A minibinder for a Solanaceae reverse transcriptase zinc-binding domain-containing protein

Target sequence, possibly a single domain of the protein: MYIAAKSQFQKVTWKNLVLGDVTIPRHLFILWLALNQRLATVDRLAKWKIDVPKECVLCTSQKEETLDHLFFECAYARSIWAALVGWLKEKHNVGSWEQELKWLIKRTNNSRPRAQVLTFLFAATIYYTWMERNKRRFQNQCITYAERVREIALQLHIKGQNMSKWKSMLEQLNRYSSGNNV

Starting sequence of the 66-residue minibinder: MKKNYSKNAIKALAAYYIQFYEDFDDPDSKEKILKKVKEEEGDKMTDENFEFFKKALEKVKKLILQ

Backbone model:
């Protein structure tokens, strides 16, 4: 994390989501852009006179692509996050961007494994949703939300190979995945 | 098969590549972005699209980083 980026976090309630050392750096940067309302969604591109098709490409609602639509009015992104939260056995209904941030801040203000894993999974959800949006707008690739969930779960286990504090939790999550994996 | 992207589509693509790959501590970041877009999109972009991408990159970077 650049020093200038860290100084920008002083007055924000979501700083715990970006100051930890557990999130993959490229996921962290995309998360930081989303938290600062800086993702180049179509509504922001339009402000700069860059006119492209407005509809979200991830779902069938035909709603305009905005940050608040992508996270989590959009069924694609909502399904990813709901699956990951459910995998952790959190009893939580995925709401709006503001509601999810509020929910997360309360659960990530510590360095315990569960908080770290929640942060990691949230950042991955933002990253992979944004990546899929680009691939659909500029490539003929469509990856299902379920495959993205599996990909994110794999990334968590890869990260956890070097996280001894996560060992018990990852073993338990592997049993849940294995109960539905096999 | 190559697609004939509009200038606005190329600017939007540039915004994505800046946000996805820019490294503010790397003086070679622009060249790395150009290599990455050629690697990932080169089979889909005309030479004209790629030259416009190069020209648009710095202007779009200023727009999205201000």
């Amino acid at each position: 994390m650049y020093i200038a980026a860290k100084s920008q976090f002083q007055k924000v309630t979501w700083k715990n989501l970006v100051l930890g050392d557990v999130t993959i750096p490229r996921h962290l940067f995309i998360l930081w852009l989303a938290l600062n309302q800086r993702l180049a969604t179509v509504d922001r591109l339009a402000k700069w006179k860059i006119d492209v098709p407005k509809e979200c490409v991830l779902c069938t609602s035909q709603k305009e692509e905005t940050l608040d639509h992508l996270f989590f009015e959009c069924a694609y992104a909502r399904s990813i996050w709901a699956a990951l939260v459910g995998w952790l056995k959190e009893k939580h209904n995925v709401g709006s961007w503001e509601q999810e941030l509020k929910w997360l801040i309360k659960r990530t203000n510590n360095s315990r494994p569960r908080a770290q894993v929640l942060t990691f999974l949230f950042a991955a959800t933002i990253y992979y949703t944004w990546m899929e949006r680009n691939k659909r707008r500029f490539q003929n690739q469509c990856i299902t939300y379920a495959e993205r969930v599996r990909e994110i779960a794999l990334q968590l286990h890869i990260k956890g190979q070097n996280m001894s504090k996560w060992k018990s939790m990852l073993e338990q999550l592997n049993r849940y995945s294995s109960g539905n994996n096999v | 098969m190559k697609k004939n992207y509009s200038k606005n589509a190329i600017k939007a693509l540039a915004a994505y590549y800046i946000q996805f790959y820019e490294d503010f501590d790397d003086p070679d970041s622009k060249e790395k972005i150009l290599k990455k877009v050629k690697e990932e999109e080169g089979d889909k972009m005309t030479d004209e699209n790629f030259e416009f991408f190069k020209k648009a990159l710095e202007k779009v970077k200023k727009l999205i980083l201000q």

The site on the target is largely helical, with aromatic side chains (Phe29, Trp48, Tyr127, Trp130, Phe138) set among polar groups and loop backbone. The binder's first helix supplies much of the starting interface, while its second helix reaches target Gln139 and its third rests against target Trp48. All structures and binding effects described here are computed, and only experiments could confirm them. Each step mutates the template, meaning the best design so far, and is judged against it.

The first step, phenylalanine 24 to tyrosine, is predicted to be harmful. In the template this binder loop residue lies against target Phe29, whereas the mutant cannot be placed on the target with confidence. The added hydroxyl may suit this nonpolar contact poorly.

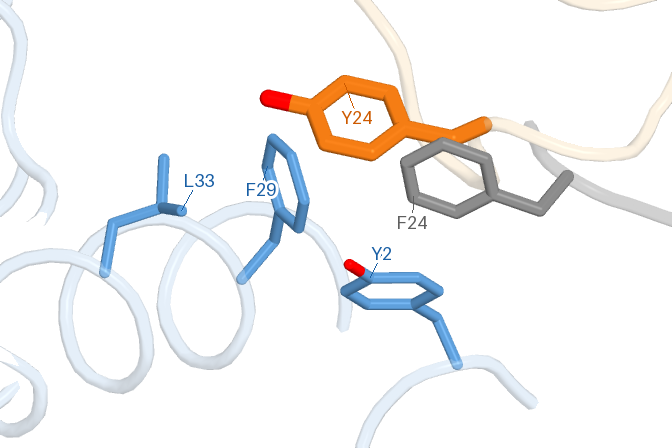
Phenylalanine 24 (gray) to tyrosine (orange), with target Tyr2, Phe29 and Leu33 in blue. The close-ups each come from a single predicted structure, whose polar contacts are dashed; the text follows the consensus of the predictions, so the two can differ.

Glutamine 66 to glutamate is predicted to be harmless, but offers no clear gain and is not kept. This terminal binder residue loses its backbone hydrogen bond to target Arg38, which it now only grazes. The binder shifts, and the contacts gained and lost along its first helix may roughly cancel.

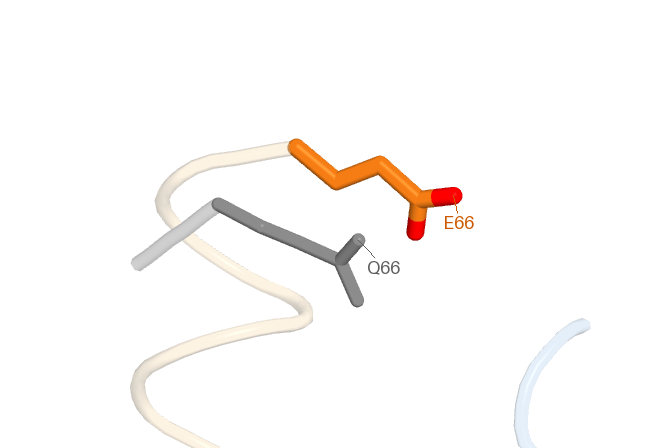
Glutamine 66 to glutamate, with no target residue near enough to draw.

With asparagine 8 to valine, the design ranks far worse. In the binder's first helix, Asn8 touches target Ile50 and Asp51 and hydrogen-bonds to the Asp51 backbone. Valine cannot make that side-chain bond, which may be why no reliable binding arrangement emerges.

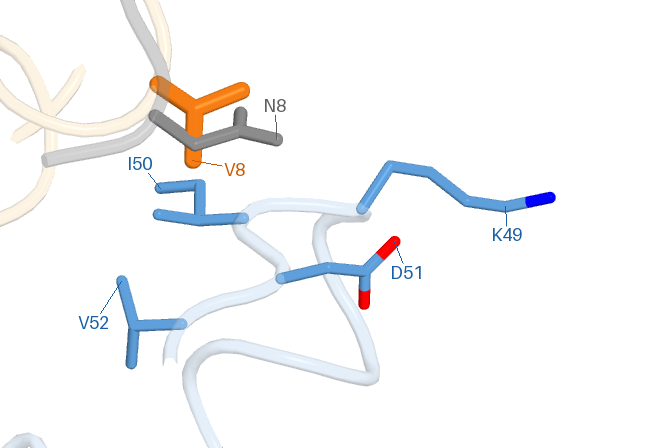
Asparagine 8 to valine, beside target Lys49, Ile50, Asp51 and Val52.

Changing glutamine 19 to tryptophan is expected to give a much weaker binder. Further along the same helix, Gln19 fits against target Leu33, Leu39 and Ala40 and hydrogen-bonds to the backbone of Arg38 and Ala40. The mutant's placement is uncertain, but a bulky indole probably cannot match the fit or bonding of the slender amide.

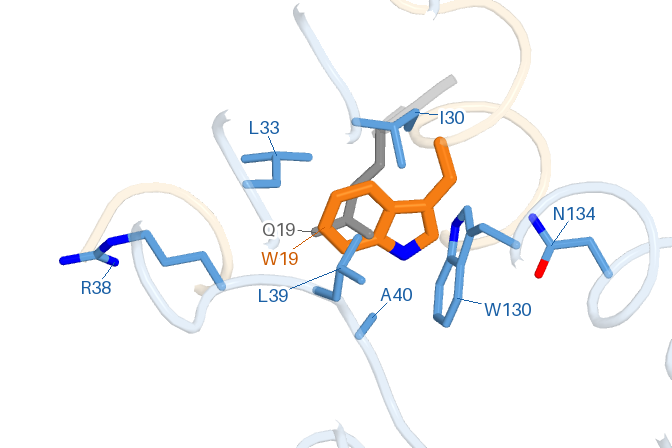
Glutamine 19 to tryptophan, among target Leu33, Arg38, Leu39 and Ala40.

Aspartate 25 to glutamate is inferior by the score. This binder loop residue has no lasting target contact in the template, and the mutant yields no dependable model of the complex. The contacts leave the result unexplained.

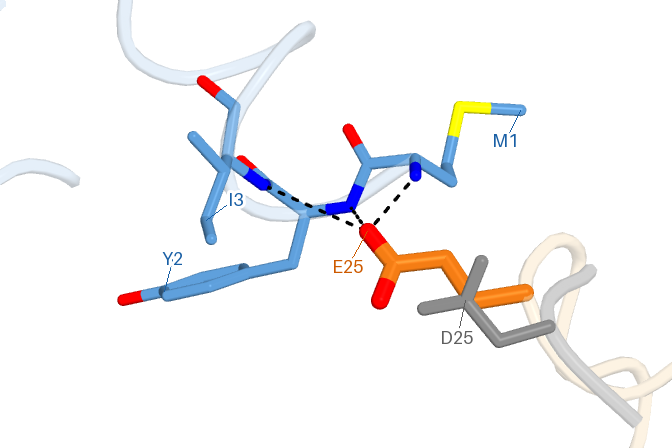
Aspartate 25 to glutamate, with target Met1, Tyr2 and Ile3.

Alanine 12 to tyrosine is predicted to be helpful, and the mutant becomes the template. From the binder's first helix, alanine only brushes target Leu45, Ile50, Val52 and Phe138, while tyrosine settles against them, plausibly filling a hydrophobic hollow. The binder also shifts: its Tyr16 gains a hydrogen bond to target Gln139, and its Gln19 trades one to the target's Arg38 backbone for one to Asn134.

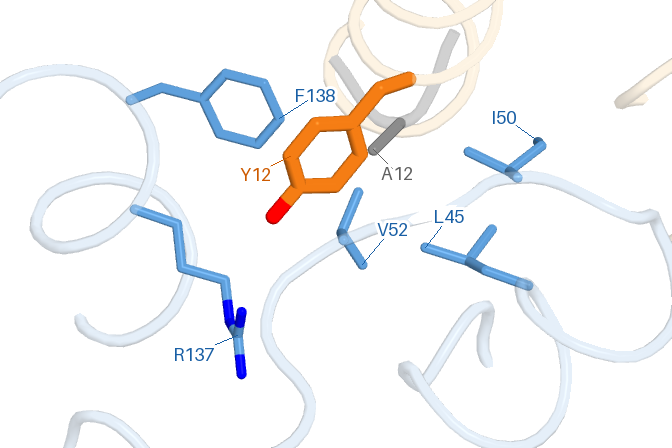
Alanine 12 to tyrosine, facing target Leu45, Ile50, Val52 and Phe138.

On mutating leucine 63 to lysine, the modelled interaction gets much weaker. Both residues reach target Trp48 from the binder's third helix, and the lysine adds a backbone hydrogen bond to target Arg44. A likely cost is the replacement of a compact hydrophobic group by a positive charge near that arginine.

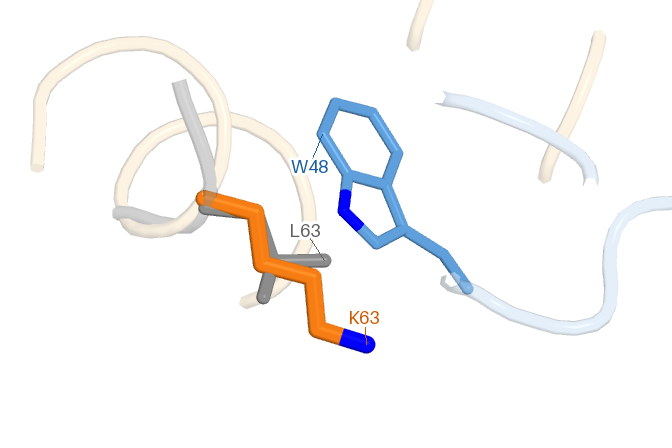
Leucine 63 to lysine, next to target Trp48.

Glutamate 41 to methionine ranks better and is carried forward. At this stage neither residue, in the binder's second helix, holds a steady contact with the target, so the benefit may be indirect. Among the changes elsewhere, binder Ile18 meets target Phe29, and binder Glu22 loses its salt bridge to target Arg26.

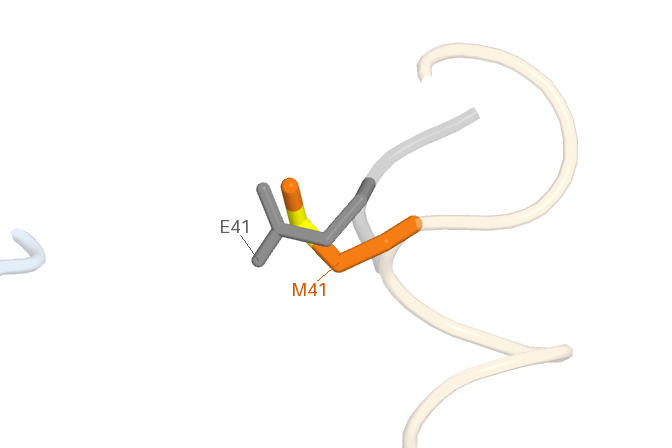
Glutamate 41 to methionine, with no target residue within drawing range.

The next step combines alanine 9 to phenylalanine, tyrosine 12 to alanine and glutamate 22 to glycine. The result is superior by the score and becomes the template. Binder Phe9 makes a new contact with target Phe138, while the restored Ala12 touches only that ring, giving up the tyrosine's contacts with target Leu45, Val52 and Arg137. In the binder loop, Gly22 hydrogen-bonds through its backbone to target Arg26, where glutamate lay against Pro25 and Arg26. The binder shifts again, and no single mutation can be given the credit.

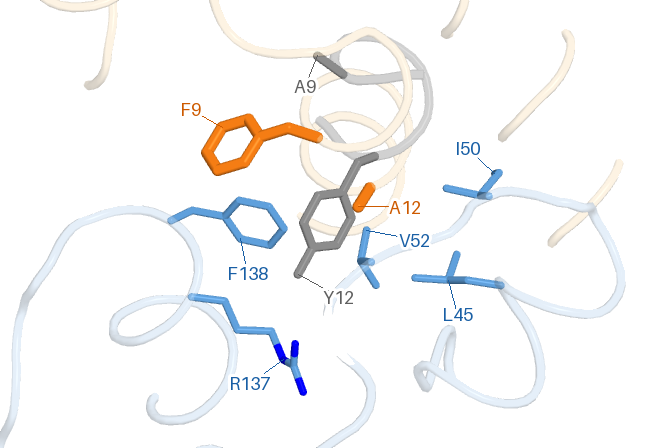
Tyrosine 12 to alanine and alanine 9 to phenylalanine, with target Leu45, Val52, Arg137 and Phe138.

Leucine 13 to valine is expected to make a weaker binder. Either side chain touches target Phe138, but binder Tyr16 loses target Gln139, and binder Asn8 loses its bond to the target Asp51 backbone. The shorter, beta-branched valine may seat the first helix differently, and new contacts at binder Gln19 apparently do not compensate.

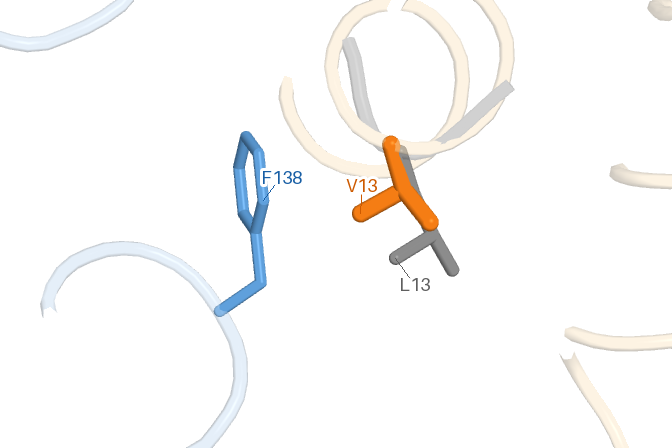
Leucine 13 to valine, beside target Phe138.

Phenylalanine 20 to tyrosine ranks worse. Near the end of the binder's first helix, Phe20 nestles against target Tyr127, Trp130 and Met131. Tyrosine keeps the backbone bond to target Arg26 and adds a hydrogen bond to Tyr127, but loses Trp130. Nonpolar packing seems to be worth more here than the extra polar link.

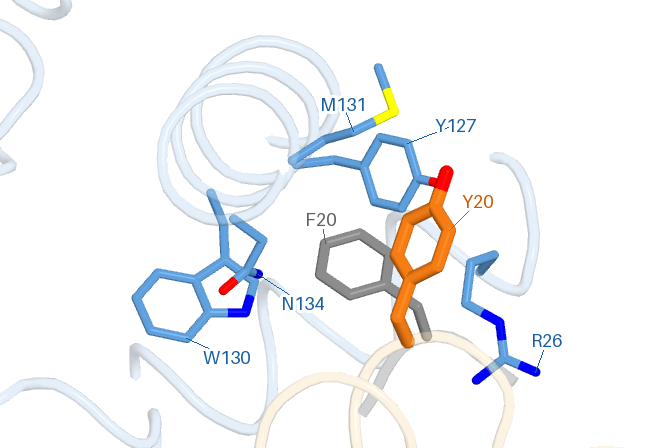
Phenylalanine 20 to tyrosine, among target Arg26, Tyr127, Trp130 and Met131.

Together, lysine 11 to proline, alanine 15 to leucine and tyrosine 16 to glycine are predicted to be very harmful. In the template, binder Lys11 leans on target Ile50, Ala15 skims target Ala40 and Leu45, and Tyr16 engages target Asn134, Phe138 and Gln139. The mutant has no trustworthy placement. Proline and glycine may destabilize the helix and leucine may crowd the interface, but these effects cannot be separated.

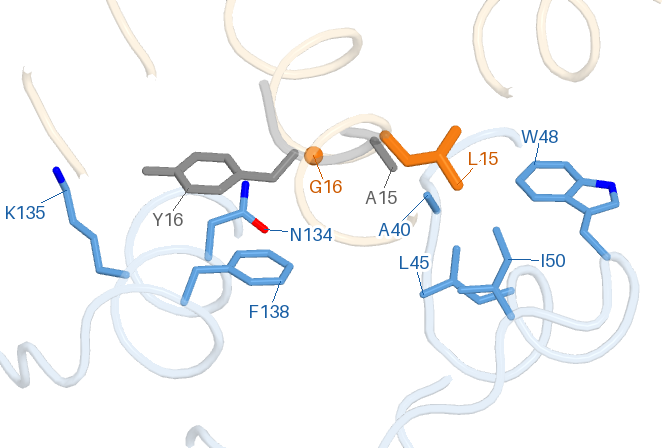
Tyrosine 16 to glycine and alanine 15 to leucine, with target Ala40, Leu45, Asn134 and Phe138.

A step joining leucine 13 to isoleucine, phenylalanine 20 to aspartate and leucine 65 to phenylalanine is far inferior by the score. Binder Ile13 still meets target Phe138, but Phe65, in the third helix, loses the leucine's backbone bond to target Arg38. Binder Asp20 gains a salt bridge to target Arg26 while abandoning Tyr127, Trp130 and Met131. Uncovering that patch is a plausible cost, though this step does not isolate it.

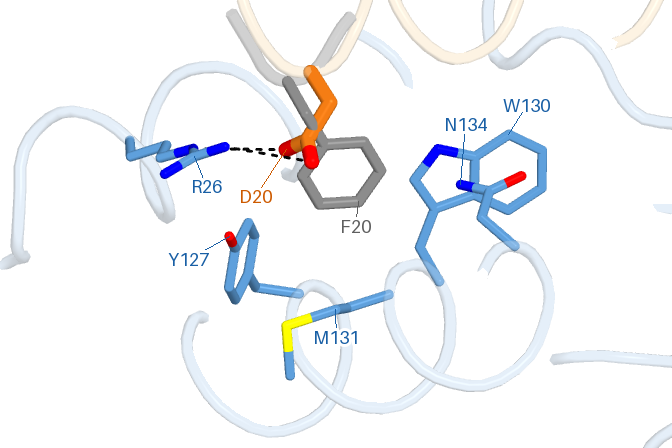
Phenylalanine 20 to aspartate, with target Arg26, Tyr127, Trp130 and Met131.

With glutamine 19 to glutamate, the modelled interaction becomes far weaker. The new binder residue retains contact with target Leu33, Trp130 and the Ala40 backbone, and even adds a hydrogen bond to Trp130. However, the backbone bonds from binder residues 19 and 20 to target Arg26 disappear, as does the link from binder Tyr16 to target Gln139. Since the side chains are similar in shape, the penalty may come from partly burying a charge and losing the amide's hydrogen-bond donor.

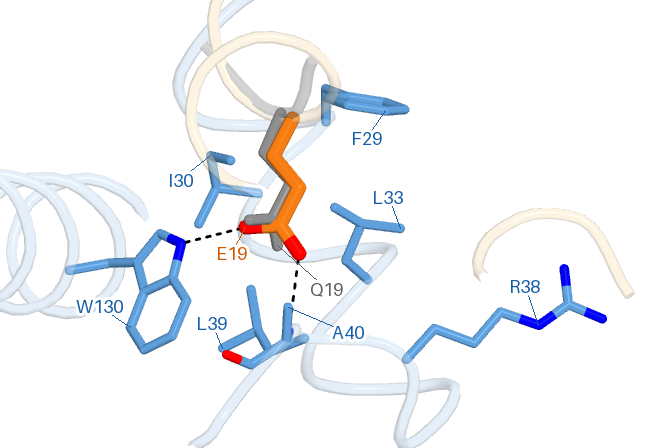
Glutamine 19 to glutamate, near target Leu33, Arg38, Ala40 and Trp130.

The combination of leucine 13 to aspartate, tyrosine 16 to methionine and leucine 63 to tyrosine ranks far worse. Binder Asp13 remains against target Phe138, and binder Tyr63 against target Trp48. Binder Met16 spreads over target Ala40, Trp130, Asn134 and Phe138 but lacks the bond to Gln139. That loss and a carboxylate pressed against a nonpolar ring could both contribute, although the blame cannot be apportioned.

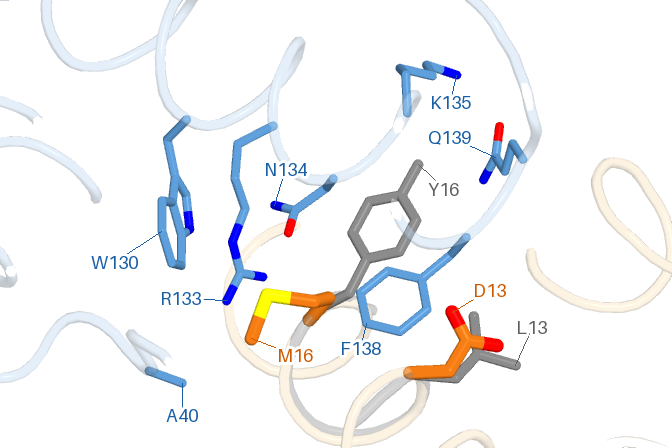
Tyrosine 16 to methionine and leucine 13 to aspartate, with target Trp130, Asn134, Phe138 and Gln139.

Alanine 15 to serine is predicted to be strongly harmful. Both residues make only glancing contact with target Ala40 and Leu45, yet binder Gln19, Phe20 and Gly22 all lose their backbone bonds to target Arg26. A hydroxyl in this nonpolar gap, along with serine's lower helix preference, may disturb how the first helix sits.

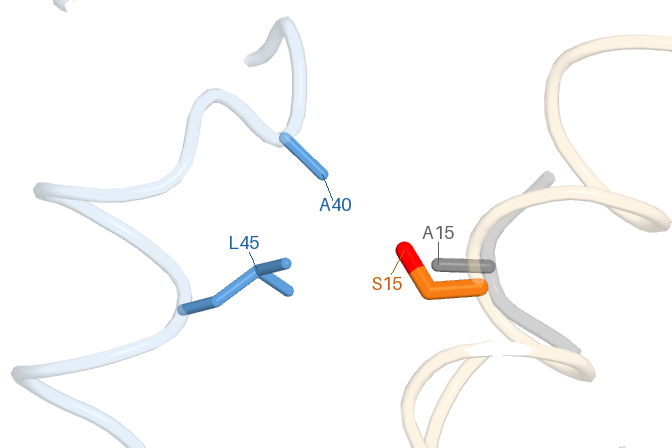
Alanine 15 to serine, opposite target Ala40 and Leu45.

The best design overall ranks far better than the start and has a confidently predicted interface. It carries alanine 9 to phenylalanine, glutamate 22 to glycine and glutamate 41 to methionine, with position 12 back at alanine.

Final sequence: MKKNYSKNFIKALAAYYIQFYGDFDDPDSKEKILKKVKEEMGDKMTDENFEFFKKALEKVKKLILQ

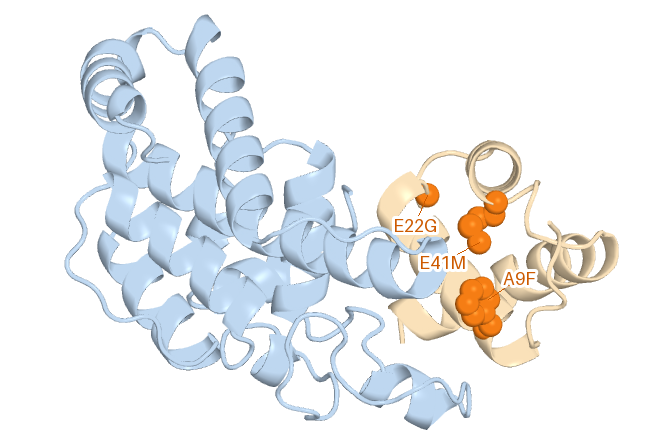
The final complex, with the target pale blue, the binder pale orange and the side chains that differ from the start as orange spheres.

The predictions favor a binder whose first helix covers the target's aromatic patches with nonpolar side chains. Binder Phe9, Ala12 and Leu13 gather around target Phe138, and binder Phe20 covers target Tyr127, Trp130 and Met131. Outside that helix, binder Phe24 meets target Phe29, Leu63 and Ile64 meet target Trp48, and Met41 ends up against target Gln139. Position 12 appears to depend on context: tyrosine helps in the starting design, yet alanine serves alongside Phe9 and Gly22.

The favored polar anchors are mostly neutral: binder Asn8 and Gln19 bonded to target loop backbone, Tyr16 bonded to target Gln139, and the backbone of binder residues 19, 20 and 22 bonded to target Arg26. Position 15 is best left small and nonpolar. The predictions argue against charge at 19 or 63, great bulk at 19, valine at 8 or 13, and an added hydroxyl at 15, 20 or 24, even where the mutation brings a new hydrogen bond.